# Reshaping a minibinder for the repressor MngR

Our binder covers a largely helical surface of MngR, a DNA-binding transcriptional repressor from Streptomyces. On this surface, nonpolar side chains lie among charged arginines, glutamates and aspartates.

Target sequence: MPQDSPRGTYLQVAESIRTRIVEDPHLVDLPPVSRLMEDHGVSRSLVTRALKSLQRDGVVTSIQGAGWRVVRSEDDARPLVDRIRAVFAEDSLGIGDTFPSEAQLCARFGRSRTAIRSALAELEGTGLLERVPGKPRTVRVVPEEQTGP

Starting binder, 70 residues: SGFLSPEERAAARALSPEKAAGFWRFYYRSARIFMPLLRRLRAEGDEEAYRRVARTRREVLRKRLAEYLQ

This is the structural model for those sequences.
């Protein structure tokens, strides 16, 4: 009987936890590691590896002495403009693609239309977005990672 | 766009304003949670894992959209 590879097993555990987090917006504190070991039938090291993979991706964080919790978007203290700038990568946008509408951004970030419009104006001023009257905003330039020319 | 078919996108647009806001909140929550992994898999060239994880996100989105359409 073939056993799942250690890489496949921890990735399956991580994917299961990721899906659970997406589907339950009220989930804040993950079950203890011991419960996750039982639920998935895997070792402590595999659960820990799955959780660290999720932490690397910004999905969960370790709370010293208290276990693991879900990183929530409302806990994101970055300026709104920086959060909106991350949309290029999150949505895999390329040059010429339609940028999410103001209504979609309001729903996404839970912010007022005035705040969203202000942040979008800033992005337009830096040349990342193009606005044509009567049409949705489009991507003019995709921000790059800091790698230089 | 790549995570919803044209038909699914049209269905989402046809929801009441309250349901549409709820669905798009879910859509972007799933992006925040799935896309860091998808970007890493693409950068590593692991196309098989990329397609599998992308399918998982599409399934989660389709399920939630169907719940709003009932």
């Amino acid at each position: 009987m073939p056993q799942d590879s250690p890489r496949g097993t921890y990735l399956q555990v991580a994917e299961s936890i990721r899906t659970r987090i997406v589907e339950d917006p009220h989930l804040v504190d993950l079950p203890p590691v011991s419960r996750l070991m039982e639920d998935h039938g895997v070792s402590r090291s595999l659960v820990t590896r799955a959780l660290k993979s999720l932490q690397r991706d910004g999905v969960v964080t370790s709370i010293q002495g208290a276990g693991w919790r879900v990183v929530r978007s409302e806990d994101d203290a970055r300026p709104l403009v920086d959060r909106i700038r991350a949309v290029f990568a999150e949505d895999s946008l390329g040059i010429g693609d339609t940028f999410p509408s103001e209504a979609q951004l309001c729903a996404r970030f839970g912010r007022s239309r005035t705040a969203i419009r202000s942040a979008l104006a800033e992005l337009e001023g830096t040349g990342l977005l193009e606005r044509v009257p009567g049409k949705p905003r489009t991507v003019r330039v995709v921000p790059e990672e800091q790698t230089g020319p | 766009s790549g995570f919803l078919s044209p038909e699914e996108r049209a269905a989402a647009r046809a929801l009441s304003p309250e349901k549409a806001a709820g669905f798009w909140r879910f859509y972007y929550r799933s992006a925040r949670i799935f896309m860091p992994l998808l970007r890493r898999l693409r950068a590593e060239g692991d196309e098989e894992a990329y397609r599998r994880v992308a399918r998982t996100r599409r399934e989660v989105l389709r399920k939630r959209l169907a719940e709003y359409l009932q």

Every structure and binding outcome here is computed, not measured.

At the start, the binder's second helix runs across target R18 and V22, reaching target D57 at one end and target Q104 at the other. Its third helix meets target V22 and E23. Each round makes replacements in the working design, the best binder so far.

## 1. I33V + L37H

In helix 2, I33 touches target R18, V22 and V59, while L37 rests against target R18. What is the predicted consequence of I33V + L37H for binding?

Improvement, and both enter the working design. V33 keeps the old contacts, including a backbone hydrogen bond to target R18, and H37 adds its own hydrogen bond to that arginine. A polar partner may suit it better, though neither replacement is tested alone.

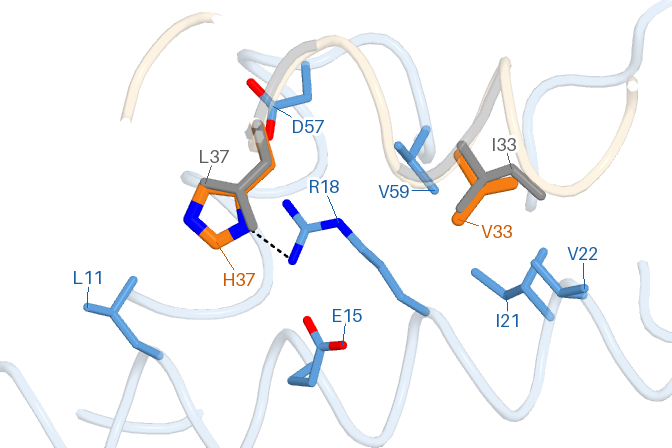
I33V + L37H near target R18, V22 and V59, with old side chains gray, new ones orange and target residues blue. Only one of the repeated predictions is pictured each time, with dashes for its possible hydrogen bonds; the description keeps to bonds found in a majority of the models.

## 2. F34Y + K63Q

F34 in helix 2 lies against target R18 and V22, and K63 in helix 3 grazes target E23. Would F34Y + K63Q make a stronger or a weaker candidate?

Much weaker, the prediction suggests. The binder cannot be placed reliably, so no contacts explain why. Perhaps tyrosine's hydroxyl is hard to accommodate, but either replacement could be responsible.

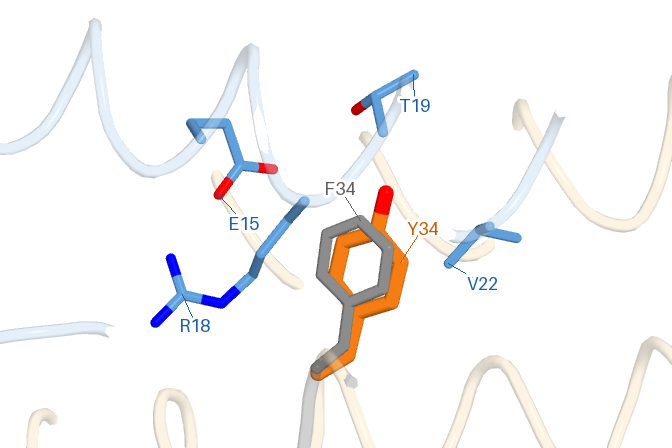
F34Y laid onto the earlier pose, near target R18 and V22.

## 3. F34M

How would binding shift with F34M alone, which removes the ring beside target R18 and V22?

It is predicted to weaken. M34 still touches target R18 but loses target V22, and binder H37 loses its hydrogen bond. Despite contacts gained elsewhere, a flexible chain seems a poor substitute for the broad ring.

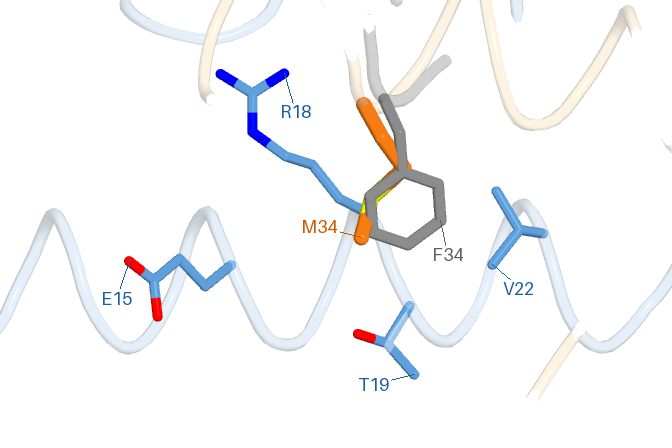
F34M near target R18 and V22.

## 4. R29Q + V33I

In helix 2, R29 hydrogen-bonds to the backbone of target V22 and touches target P25, while V33 meets target R18, V22 and V59. Does R29Q + V33I make a weaker binder?

Yes, as modelled. I33 keeps the same partners, but Q29 only brushes target S73, and binder W24, R25 and Y28 each lose contact with a partner. Losing arginine's reach is a plausible cause, although the bulkier isoleucine may contribute.

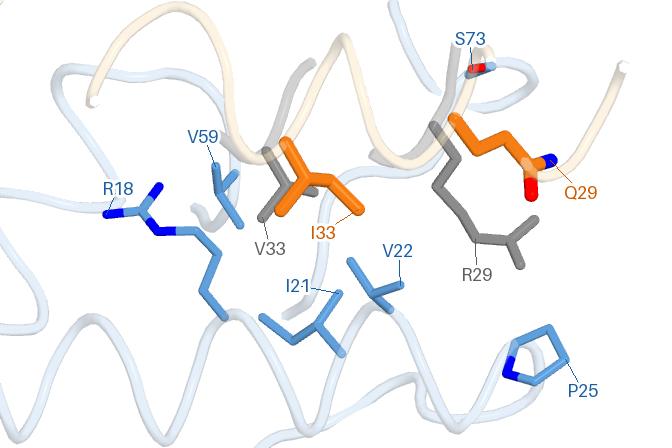
R29Q + V33I near target R18, V22, P25 and S73.

## 5. Y28R + F34E + K63H

Y28 in helix 2 contacts target D91, P100, Q104 and R108. F34 covers target R18 and V22, and K63 skims target E23. With Y28R + F34E + K63H, is predicted binding increased, decreased or unchanged?

Greatly decreased, and the binder shifts. R28 forms a salt bridge with target D91 but approaches the like-charged target R108. E34 hardly reaches target R18, and H63 has no lasting partner. Exchanging two rings for charges probably costs packing.

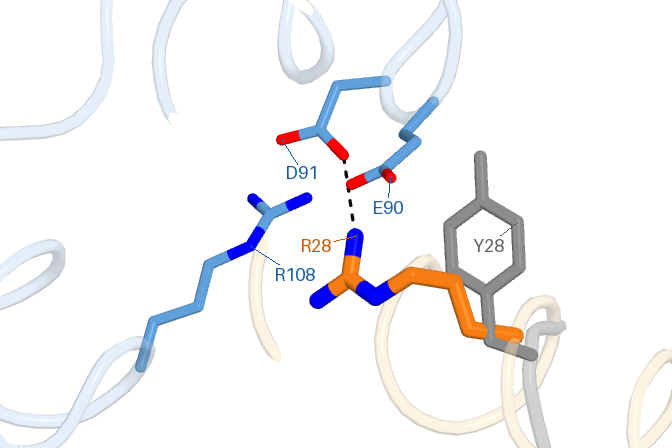
Y28R near target E90, D91 and R108, with the old binder laid onto the new pose.

## 6. Y28Q + V33D + R39F

Y28 sits by target Q104 and R108, V33 by target R18, V22 and V59, and R39, also in helix 2, hydrogen-bonds to the backbone of target A89. What word describes the computed effect of Y28Q + V33D + R39F?

Decline, and a steep one, leaving no dependable placement. Putting aspartate against two target valines is probably costly, but the three effects cannot be separated.

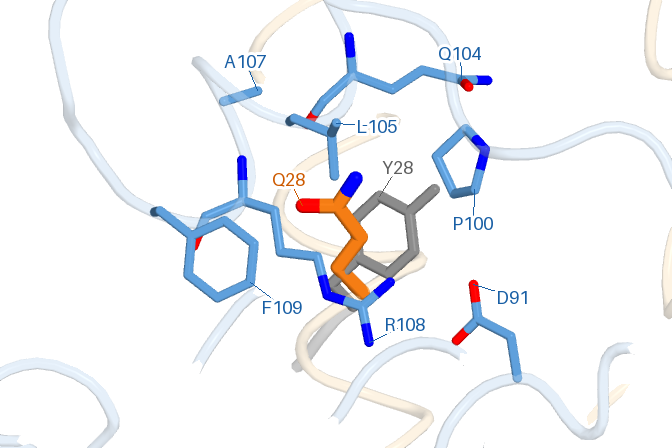
Y28Q laid onto the earlier pose, near target D91, P100, Q104 and R108.

## 7. W24N + R29I + S30Y

Along helix 2, W24 touches target Q104, R29 holds the backbone of target V22, and S30 sits against that same valine. Is W24N + R29I + S30Y a stronger or a weaker candidate?

Far weaker by prediction, and its position on the target is uncertain. Isoleucine's side chain cannot hydrogen-bond, tyrosine may crowd the serine's space, and asparagine offers less surface than tryptophan. Any of these could matter.

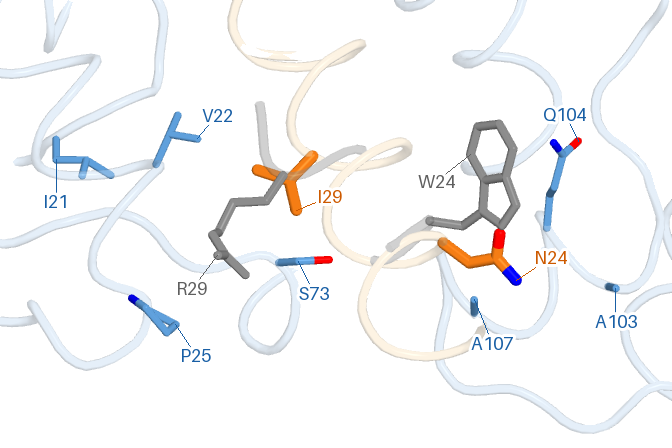
W24N + R29I laid onto the earlier pose, near target V22, P25 and Q104.

## 8. F26L

F26 in helix 2 leans on target V22. How would binding shift if the binder took on F26L?

It is expected to strengthen, and L26 joins the working design. Leucine touches the same valine, so the contacts do not explain the gain. The smaller side chain may simply fit more comfortably.

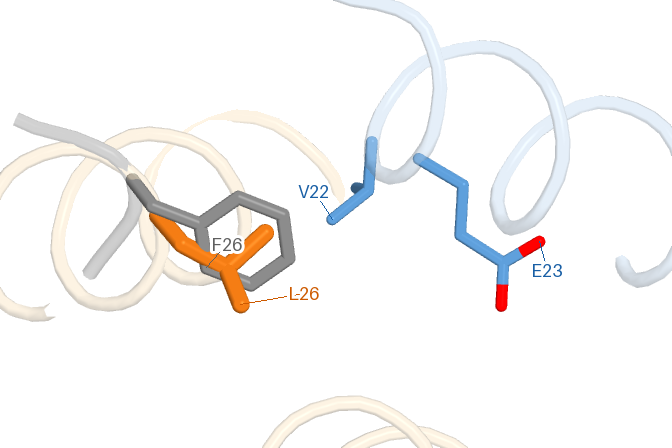
F26L near target V22 and E23.

## 9. F34R + R40I

F34 covers target R18 and V22. R40 in helix 2 forms a salt bridge with target D57, while close to the positive target R18 and R56. Might F34R + R40I weaken binding?

Yes, severely in the prediction, which yields no trustworthy arrangement. Isoleucine cannot keep the salt bridge, and R34 would put positive charge beside target R18, so both are suspects.

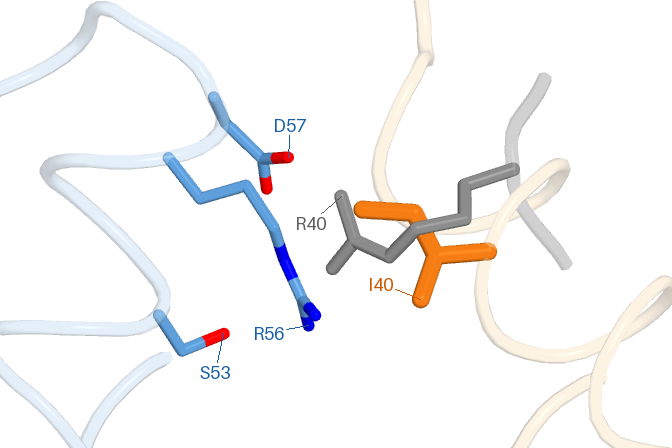
R40I laid onto the earlier pose, near target R56 and D57.

## 10. E7A + V53T

E7 in helix 1 has no regular target partner, and V53 in helix 3 just reaches target E15. Does E7A + V53T leave modelled binding increased, decreased or unchanged?

Essentially unchanged, so neither is kept. T53 gains a hydrogen bond to target E15, while binder V33 and H37 lose theirs to target R18, possibly cancelling the benefit.

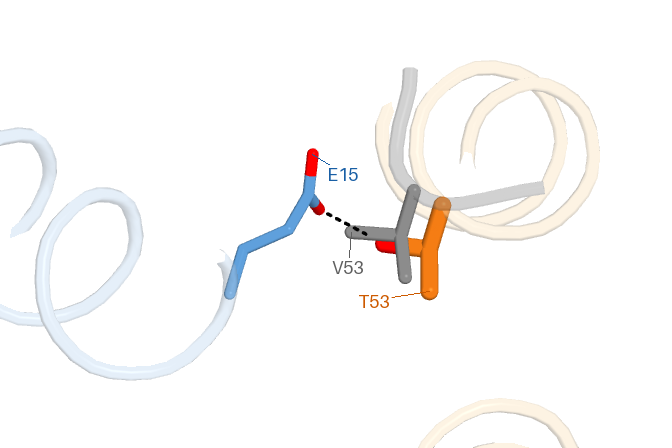
V53T near target E15.

## 11. A20Q

A20 in helix 2 makes no lasting contact with the target. What consequence is predicted for A20Q?

None, and it is set aside. Glutamine finds no steady partner either, which probably explains the result.

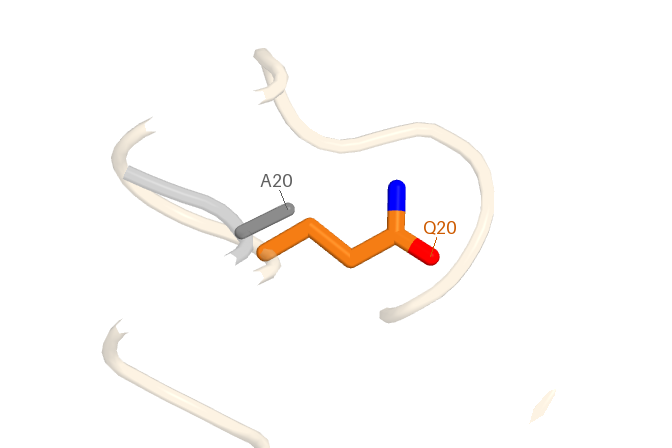
A20Q, with no target residue close enough to draw.

## 12. E47T + V53T

In helix 3, E47 lacks a stable target contact and V53 grazes target E15. Would E47T + V53T be a stronger or a weaker candidate?

Neither; it is computed to be about equivalent, and the working design stands. T53 again hydrogen-bonds to target E15 as binder V33 loses its backbone bond to target R18, perhaps an even trade.

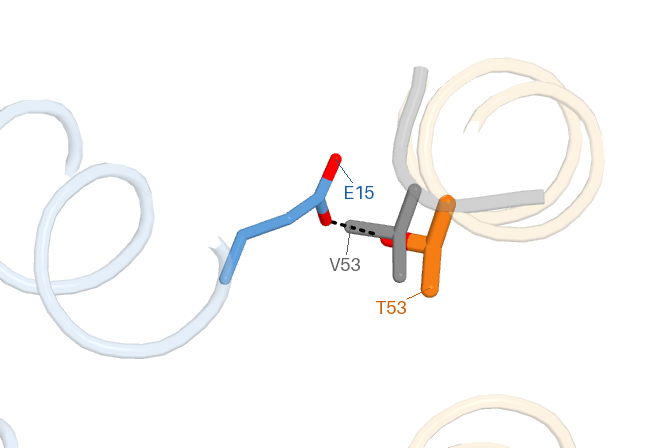
V53T beside target E15.

## 13. A12V + A20Q + V53T

Neither A12 in helix 1 nor A20 consistently meets the target, and V53 brushes target E15. How would binding shift with A12V + A20Q + V53T?

It is predicted to strengthen, and all three are carried forward. T53 bonds to target E15, binder V33 loses its backbone bond, and V12 and Q20 have no steady partners. The same exchange brings no gain in round 12, so contacts do not explain this one. Only A12V is new, but the combination may be what counts.

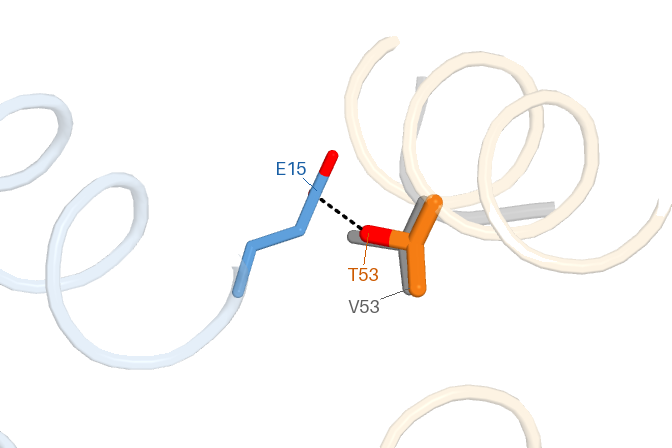
V53T with target E15.

## 14. F3W + E7A

F3, in a loop, and E7 both lack persistent target contacts. Can you tell whether F3W + E7A makes a weaker binder?

Not weaker, just about equivalent as modelled, and neither is adopted. The new residues also stay unengaged, probably leaving the interface indifferent to them.

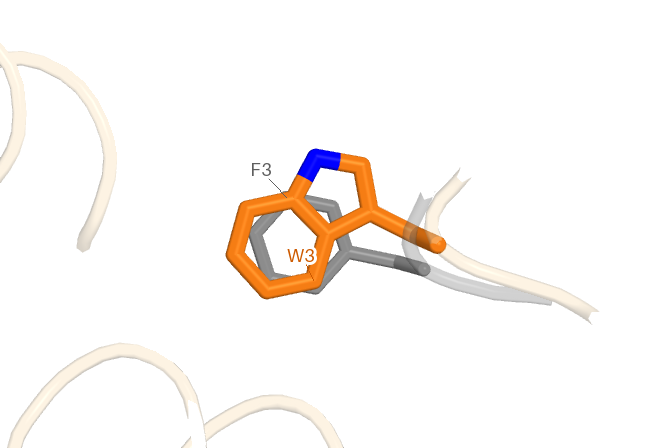
F3W, with no target residue near enough to show.

## 15. P36Y + R52L

P36 in helix 2 rests on target D57, and R52 in helix 3 lightly touches target E15. How would you classify predicted binding after P36Y + R52L: increased, decreased or unchanged?

Sharply decreased. Both positions keep their partners, but the binder shifts: its W24 gains target E90 and R108, while its Y28 loses target R108. Tyrosine's bulk may force the move, though R52L could share the blame.

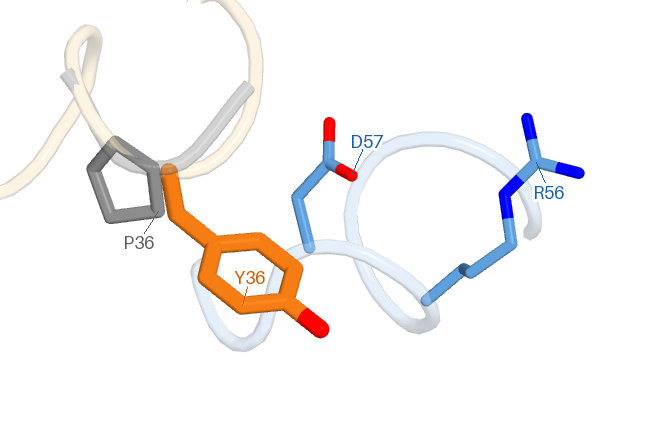
P36Y near target R56 and D57, with the old binder laid onto the new pose.

## 16. F34D

F34 still lies against target R18 and V22. Which word sums up the expected consequence of F34D?

Decline, a large one, with no credible docked structure. Aspartate might seem a natural partner for arginine, but it probably cannot replace the ring's broad nonpolar contact.

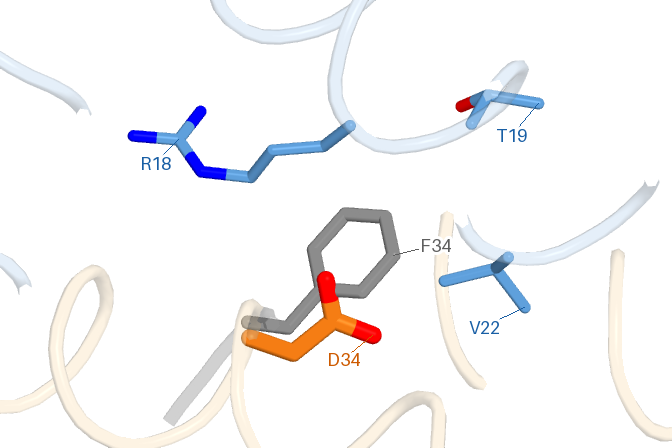
F34D laid onto the earlier pose, near target R18, T19 and V22.

## 17. E47T + L69R

Neither E47 nor L69, both in helix 3, steadily engages the target. Would E47T + L69R make a stronger or a weaker candidate?

Neither, according to the prediction, so the working design stays. T47 and R69 likewise find no regular partners, which likely explains why.

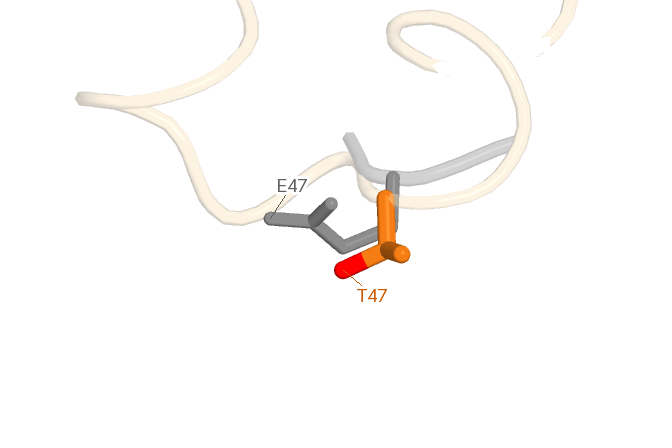
E47T, with no target residue within drawing range.

## What MngR wants from a binder

The best design comes from round 13 and carries A12V + A20Q + F26L + I33V + L37H + V53T. It is predicted to bind far better than the start, with a confidently modelled interface.

Final sequence: SGFLSPEERAAVRALSPEKQAGFWRLYYRSARVFMPHLRRLRAEGDEEAYRRTARTRREVLRKRLAEYLQ

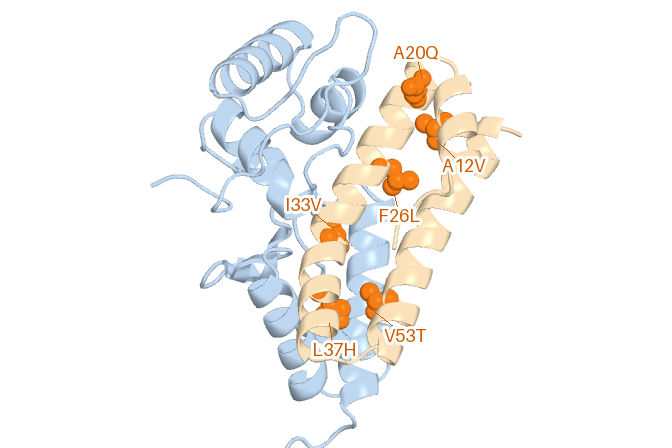
The final complex, with the target pale blue, the binder pale orange and side chains that differ from the start as orange spheres.

The predictions favor a helix laid across target R18 and V22. The clearest evidence is for phenylalanine at binder position 34, touching both, and for leucine over phenylalanine at 26. Combined replacements also support a small nonpolar valine at 33 with a hydrogen-bonding histidine at 37.

Around this core, and less certainly, they favor aromatic binder residues at 24 and 28, compact ones at 30 and 36, and arginines at 29 and 40, which reach the backbone of target V22 and the charge of target D57 respectively. Threonine at binder position 53 bonds to target E15, but accompanies a predicted gain only alongside A12V + A20Q.

The predictions disfavor charge or a flexible chain at binder position 34, and combinations that put charge at 33, add bulk at 30 or 36, or remove the ring at 28. Replacements confined to positions without target contacts make little computed difference.